# Mutating a nanobody against very short patch repair endonuclease

The target, very short patch repair endonuclease: MADRLTPEQRRLNMSRIRCRDTKPEFAVRRALHSMGFRYRLHVGDLPGRPDLVLPKWRCVVQVHGCFWHGHGCALFRWPATRQEFWREKIAGNVRRDRRNEAELMERGWRLVTVWECALKGRLRLHEDEFRAALAESVRSAQSQCEISSRPEPPPYEA

The starting nanobody, numbered sequentially like the target: QVQLVESGGGLVQAGGSLRLSCAASESTFSYYYMGWFRQAPGPEREFVATISYNGRTTYYRNSVKGRFTISRDNAKNTVYLQMNNMKPEDTAVYYCAAGFSARNARPESYPYWGQGTQVTVSS

In silico complex, binder last:
């Protein structure tokens, strides 16, 4: 039984977007492709080696796991054990992220960060909301944009 | 470790204004998202406002939107909360917090906290 993914170049752009894989980076690739945006993968000469580069828009798109990058969202929980180790580990990742982001923008790139929580969990964006946010961010004049889940309402303001 | 010290609390009449400051001891202050939380008598600290590390993104609880403004001065390692048109329900201990992201402003997401400053709004 042969189950074929797209040819190698299209596989880099399409095969991991197919219905059986829901990882956030693949969802971002699928959304960009479906909306006609051209992008390149894993450009190694840029700070932080961003996941996606859109040269026409002078824009990089990075996809961040919420725990690993310290995102204060519904998906983030501090581990119950080894709290000092995890605090320092996450803080180090955040410092590296800030340094890489600053250098990218200093080189004239616009930055779009897609957080895992935008695509997973109970507060995730609907697919059309995500596609709209992504397109708006890529086309934006702003140097830095973030796409994350719907906000968790404060209890007092229910 | 980040040390945070709030100042500027006190008594103010309803409709009045007050400005809180929070000074940070850490030279990497510009790497942190900063937030203001408050606690009235009762069990929970509630989100008030947060600001991204570069100052470009802010979030506010709905009941303070348009009345409160969060800002930061990274050269002075200080975050501010300008509170205008204050109401008795704003009475609380206000806390400064530092973390890695301003999203969904849950208190448990913030590893670093100040000691708090009392704000009282009289009618």
């Amino acid at each position: 039984m042969a189950d074929r993914l797209t040819p190698e170049q299209r596989r880099l752009n399409m095969s991991r977007i197919r219905c059986r894989d829901t990882k956030p980076e693949f969802a971002v690739r699928r959304a960009l492709h479906s909306m006609g945006f051209r992008y390149r993968l894993h450009v190694g000469d840029l700070p932080g080696r961003p996941d996606l580069v859109l040269p026409k828009w002078r824009c990089v798109v990075q996809v961040h796991g919420c725990f690993w990058h310290g995102h204060g969202c519904a998906l983030f929980r501090w581990p119950a054990t080894r709290q000092e180790f995890w605090r320092e580990k996450i803080a180090g990742n955040v410092r590296r992220d800030r340094r890489n982001e600053a250098e990218l923008m200093e080189r004239g790139w616009r930055l779009v960060t897609v957080w895992e929580c935008a695509l997973k969990g109970r507060l995730r964006l609907h697919e059309d909301e995500f596609r709209a946010a992504l397109a708006e961010s890529v086309r934006s004049a702003q140097s830095q944009c973030e796409i994350s889940s719907r906000p968790e309402p404060p209890p007092y303001e229910a | 470790q980040v040390q945070l010290v709030e100042s500027g609390g006190g008594l103010v009449q309803a409709g009045g204004s007050l400005r809180l400051s929070c000074a940070a001891s850490e030279s990497t202050f510009s790497y942190y998202y900063m937030g203001w939380f408050r606690q009235a008598p009762g069990p929970e600290r509630e989100f008030v406002a947060t600001i991204s590390y570069n100052g470009r993104t802010t979030y506010y609880r709905n009941s303070v939107k348009g009345r409160f403004t969060i800002s930061r001065d990274n050269a002075k390692n200080t975050v501010y909360l300008q509170m205008n048109n204050m109401k008795p329900e704003d009475t609380a201990v206000y806390y400064c917090a530092a973390g890695f992201s301003a999203r969904n402003a849950r208190p448990e997401s913030y590893p670093y906290w100040g000691q708090g400053t009392q704000v009282t709004v009289s009618s």

All structures and binding effects here are predictions from computer-generated interfaces, not measurements.

## Y31R

The starting nanobody has no reliable pose, so Y31 in its CDR1 has no known partners. What does arginine do here?

It is expected to hurt. The mutant also lacks a dependable pose, leaving no contacts to explain the result.

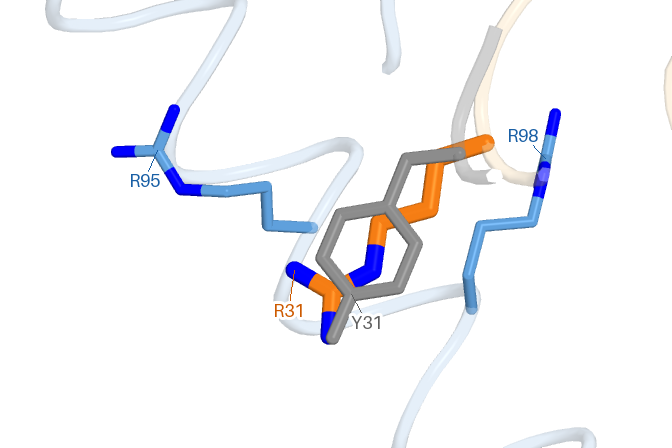
Y31R near target R95 and R98, with the old side chain gray, the new one orange and target residues blue. In every panel, a dashed line is a polar contact in that particular model; a bond that most other predictions lack is treated as absent in the text.

## S109Y

S109, in CDR3, likewise has no contacts to go on. How does a tyrosine fare?

The mutation is expected to help greatly, and this mutant becomes the current lead. A pose emerges in which Y109 lies against target G72 and C73 and hydrogen-bonds to E152 and the backbone of C73 and A74. A ring tipped with a hydroxyl probably suits this loop because it can both cover it and bond to it.

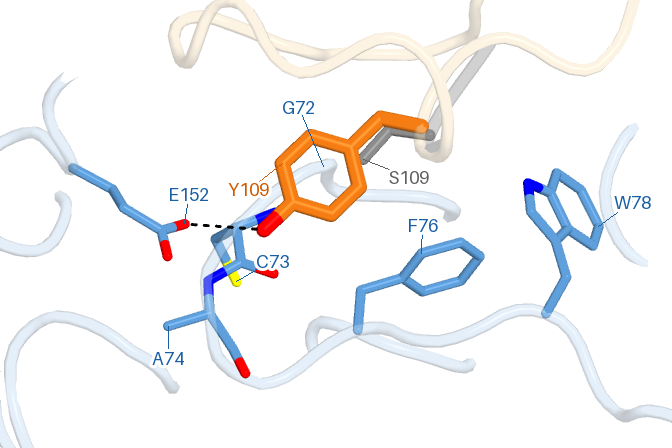
S109Y with target G72, C73, A74, F76, W78 and E152.

## R56I/N104V/Y109W

R56 in CDR2 has no lasting contact, N104 in CDR3 bonds to the target's E152 backbone, and Y109 holds the G72 loop and E152. What happens with more hydrophobic residues at all three?

Together they are expected to hurt badly. W109 keeps its contacts with target G72 and C73 but not A74 or E152, while I56 and V104 only graze the target. Nanobody R106 also loses its bond to target P153. The missing hydrogen bonds are a plausible cause, though no single mutation can be blamed.

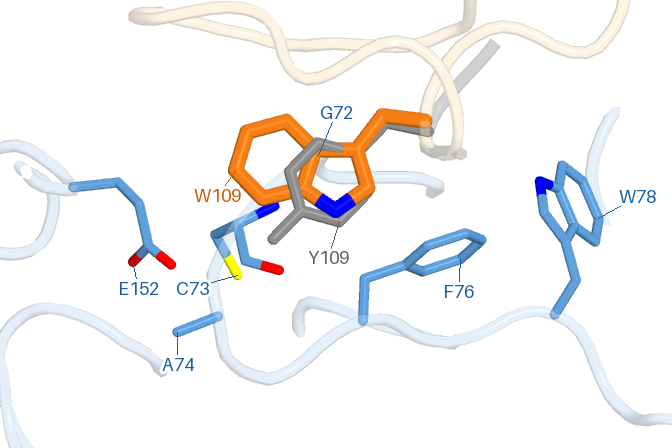
Y109W with target G72, C73, A74, F76, W78 and E152.

## Y33S/S101T/A102R

Y33 in CDR1 brushes target E146. In CDR3, S101 rests on target H71 and bonds backbone to backbone with G72, which A102 skims. Can these positions take serine, threonine and arginine?

The combination is expected to hurt severely, and the pose becomes unreliable. A branched or long side chain might crowd the target's loop, but no contacts remain to check this.

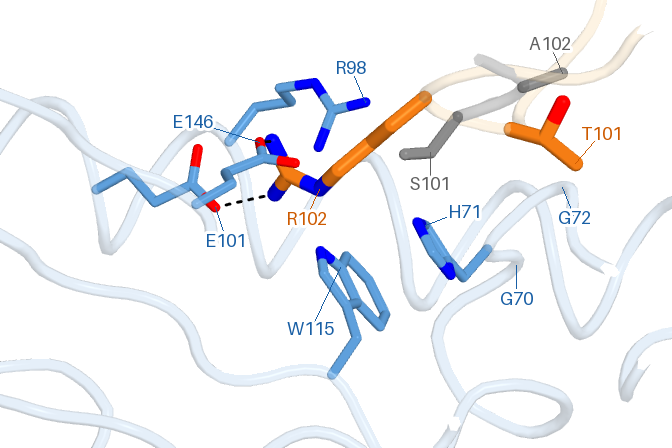
S101T and A102R with target G70, H71, G72, R98, E101, W115 and E146.

## Y53W/A102V/P111K

Y53 in CDR2 leans on target R98 and bonds to Q144. In CDR3, A102 skims target G72, and P111 sits against W78 and R87. What comes of enlarging all three?

Binding is expected to be hurt greatly, with no trustworthy pose left. One untested possibility is that lysine removes proline's rigidity while bringing positive charge near the target's R87.

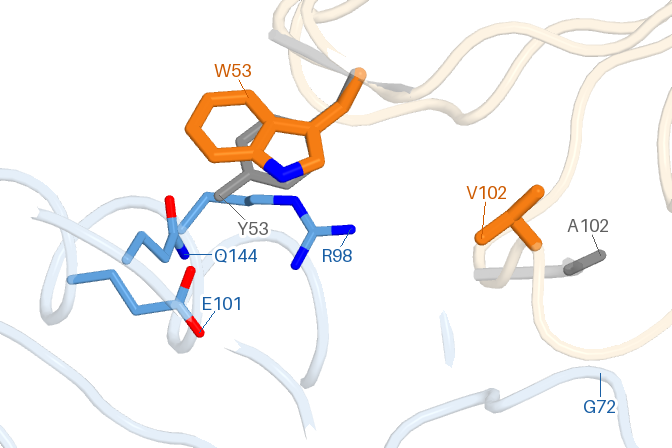
Y53W and A102V laid onto the earlier design's pose, with target G72, R98, E101 and Q144.

## Y112F

Y112 in CDR3 lies against R87 on a target helix. Does its hydroxyl matter?

Removing it is expected to hurt. F112 makes no lasting contact, and nanobody R106 loses its bond to the target's P153 backbone, although Y109 gains contact with target F76. The more polar ring may sit better beside arginine, but no hydrogen bond from that hydroxyl accounts for the difference.

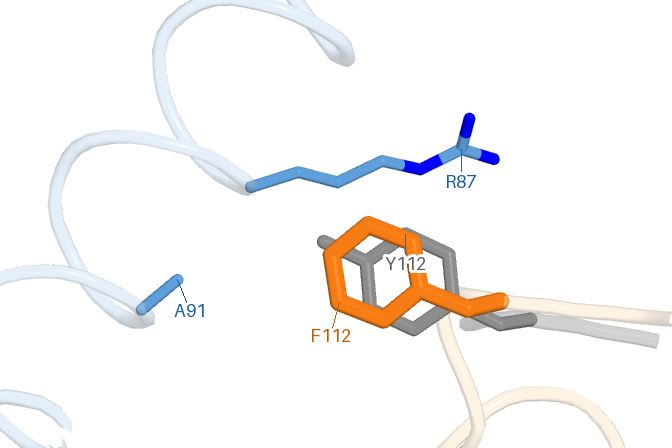
Y112F with target R87 and A91.

## F100I/A102G/Y109F

F100 in CDR3 nestles among target G70, W78, I90, A91 and V94, its backbone bonded to R98. A102 skims target G72, and Y109 bonds to C73, A74 and E152. What if each is trimmed?

This mutant is expected to hurt a great deal, and it has no dependable pose. Losing the ring at 100 and the hydroxyl at 109 could weaken both anchors, while glycine may loosen CDR3.

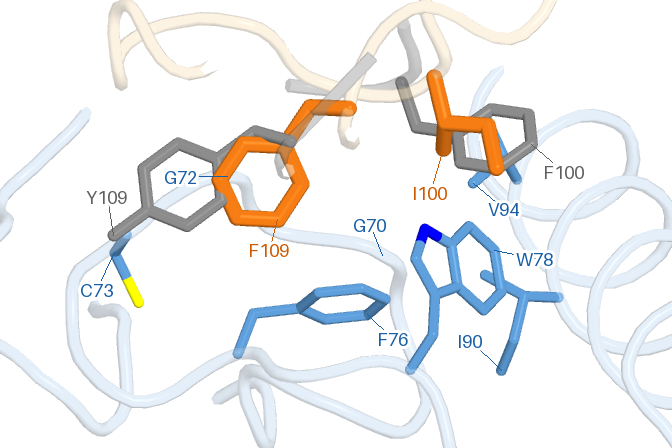
F100I and Y109F with target G70, G72, C73, F76, W78, I90 and V94.

## T28D/S101N/A102T

T28 in CDR1 has no regular partner, S101 contacts target H71 and G72, and A102 skims G72. How do aspartate, asparagine and threonine compare?

They are expected to help, and all three enter the current lead. D28 forms a salt bridge with target R95. N101 keeps the old contacts, reaches target W115, and adds hydrogen bonds to R98 and the backbone of H69 and G70. T102 still only skims G72. Charge pairing and a better-connected amide are likely contributors, but their shares cannot be separated.

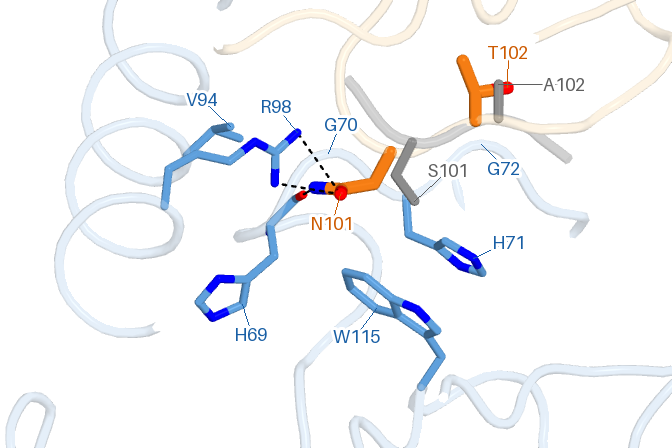
S101N and A102T with target H69, G70, H71, G72, V94, R98 and W115.

## Y31R/Y53N/N104S

Nanobody Y31 lies along target R95 and R98, Y53 touches R98 and Q144, and N104 now bonds to the E152 side chain. What does replacing them do?

Little change is expected, so the current lead stays. R31 keeps hold of target R98 and bonds to the A91 backbone, but brings like charge near R95, whose salt bridge with nanobody D28 disappears. N53 and S104 make only glancing contact. The new bond may offset the losses, or those contacts may matter little.

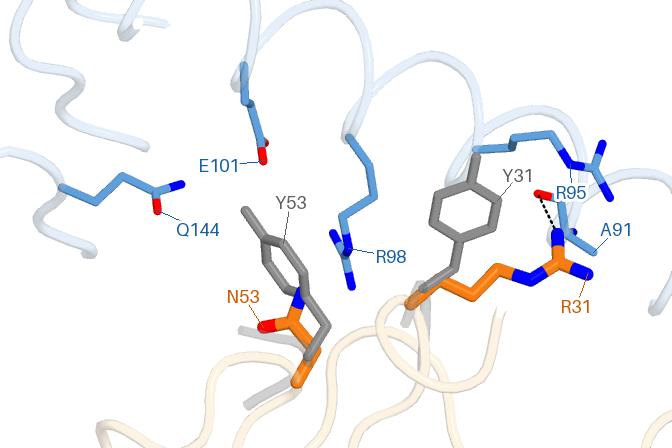
Y31R and Y53N with target A91, R95, R98, E101 and Q144.

## F100I

Nanobody F100 fills the patch formed by target W78, I90, A91 and V94. With nothing else changed, can isoleucine stand in?

On its own, it is expected to hurt greatly. I100 leaves the patch and merely brushes target G70, H71, G72 and R98. Nanobody N101, Y109 and P111 each lose backbone hydrogen bonds too. The shorter side chain, branched close to the backbone, seems unable to keep CDR3 seated.

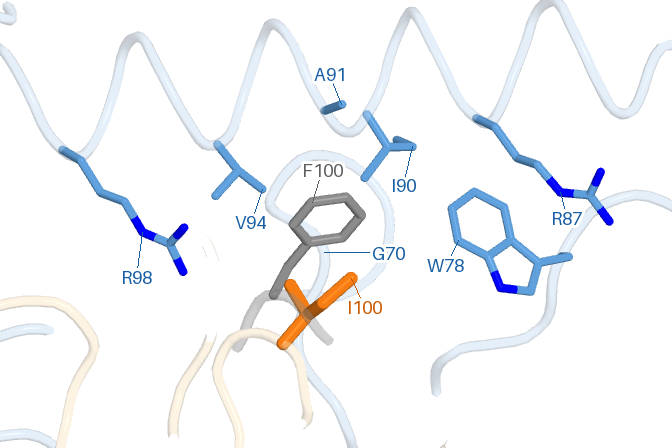
F100I with target G70, W78, R87, I90, A91, V94 and R98.

## Y53R/T102N/Y109R

Nanobody Y53 touches target R98 and Q144, and T102 skims G72. Y109 covers target G72, C73 and F76 and bonds to C73, W78 and E152. How do two arginines and an asparagine fare?

The set is expected to hurt substantially. R109 forms a salt bridge with target E152 but gives up F76 and W78. N102 settles against target G72, and R53 puts positive charge beside R98. The salt bridge apparently cannot make up for the combined losses and repulsion.

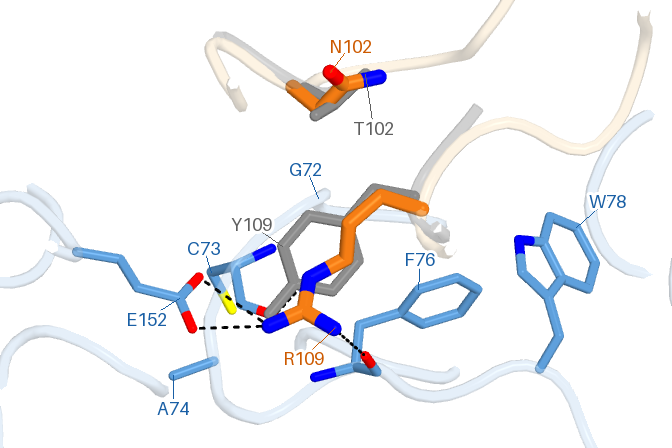
Y109R and T102N with target G72, C73, A74, F76, W78 and E152.

## D28G/F100L/R106Y

Nanobody D28 pairs with target R95, and F100 occupies the hydrophobic patch. R106 in CDR3 pairs with target E152, bonds to the P153 backbone and rests on P155. What follows from glycine, leucine and tyrosine?

These mutations are expected to hurt. L100 keeps phenylalanine's contacts and Y106 stays with arginine's partners, but the salt bridges to target R95 and E152 are both gone. That loss may explain the result, though leucine could also fill the patch less well.

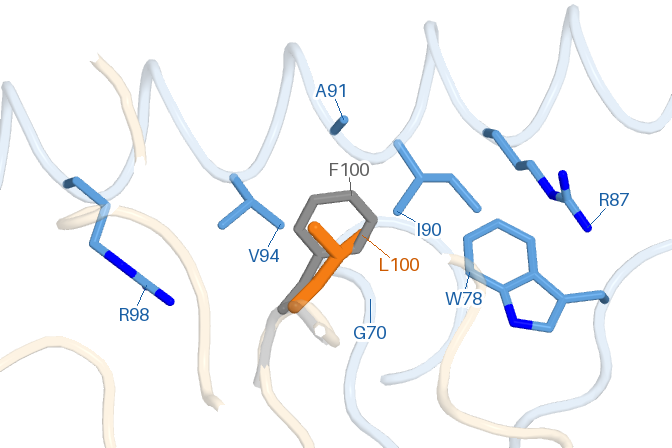
F100L with target G70, W78, R87, I90, A91, V94 and R98.

## F100I/Y109L/Y112R

In CDR3, F100 sits in the target's hydrophobic patch, Y109 spans its G72 loop and E152, and Y112 lies against its R87. Are the rings replaceable?

Exchanging all three is expected to hurt heavily. I100 reaches only target I90 and V94, L109 touches G72 and F76 without hydrogen bonds, and R112 brings like charge to R87. Since F100I alone is predicted to be very costly, the other mutations' roles remain uncertain.

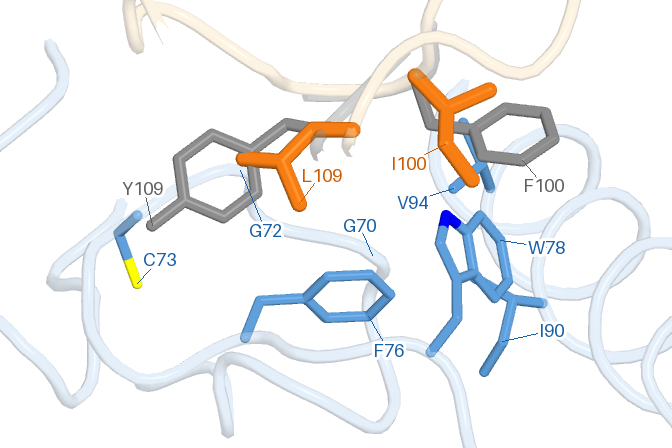
F100I and Y109L with target G70, G72, C73, F76, W78, I90 and V94.

## Y53P

Nanobody Y53 leans on target R98 and bonds to Q144. What does proline do in its place?

It is expected to make essentially no difference, and the current lead keeps tyrosine. P53 loses target Q144 and only grazes R98, suggesting that these CDR2 contacts contribute little.

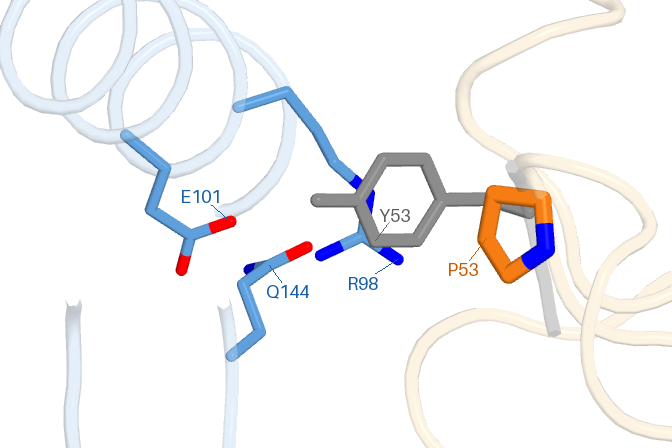
Y53P with target R98, E101 and Q144.

## R103L

R103 in CDR3 hydrogen-bonds to target S148. What is the effect of leucine, whose side chain cannot?

The swap is expected to help, giving a new current lead. L103 has no lasting target contact, while nanobody F100 regains target G70 and loses its backbone bond to R98. These contacts do not clearly explain the gain, which may come from a change in how CDR3 sits.

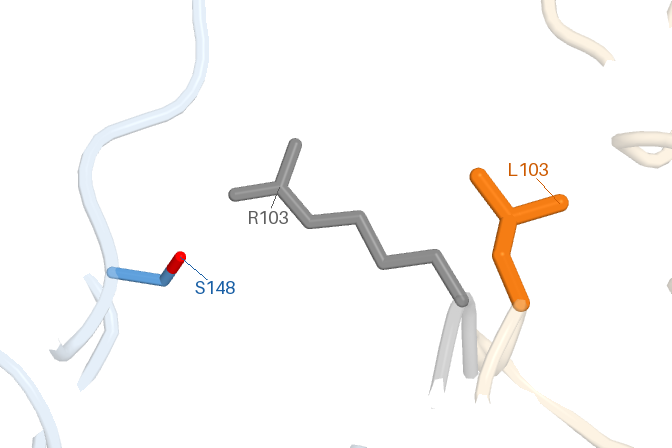
R103L with target S148.

## What this target wants

The best design carries T28D/S101N/A102T/R103L/S109Y and is predicted to bind far better than the start, with a confidently modelled interface: QVQLVESGGGLVQAGGSLRLSCAASESDFSYYYMGWFRQAPGPEREFVATISYNGRTTYYRNSVKGRFTISRDNAKNTVYLQMNNMKPEDTAVYYCAAGFNTLNARPEYYPYWGQGTQVTVSS

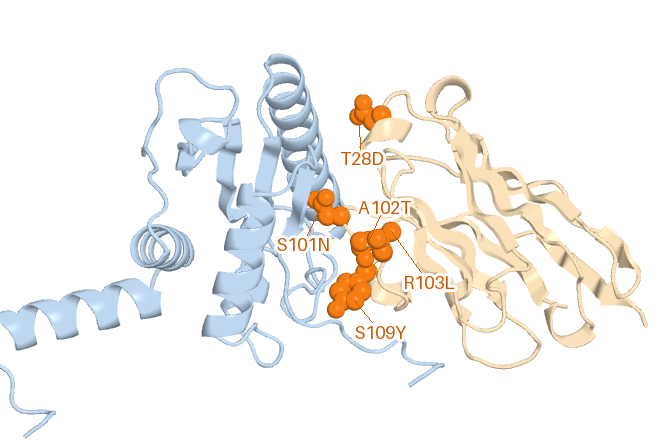
The final complex, with the target pale blue, the nanobody pale orange and side chains that differ from the start as orange spheres.

The predictions favor an interface carried by CDR3. Position 109 suits tyrosine, with its ring against target G72, C73 and F76 and a hydrogen bond to E152. Position 100 suits phenylalanine, filling the patch at target W78, I90, A91 and V94. Leucine keeps those contacts, but appears only in a mutant predicted to bind less well.

Around these anchors, the models favor tyrosine at 112 beside target R87, and leucine over arginine at 103. With less direct evidence, they support asparagine at 101 for the target's H69–G72 backbone, proline at 111 against W78 and R87, and opposite charges from D28 to target R95 and R106 to target E152. Position 53 looks tolerant. Framework residues E44, R45 and R61 touch target Y156 and E157 but go untested.

The predictions argue against isoleucine at 100 and phenylalanine at 112. On the weaker evidence of combined mutations, they also disfavor replacing Y109 or adding positive charge beside the target's R87 and R98.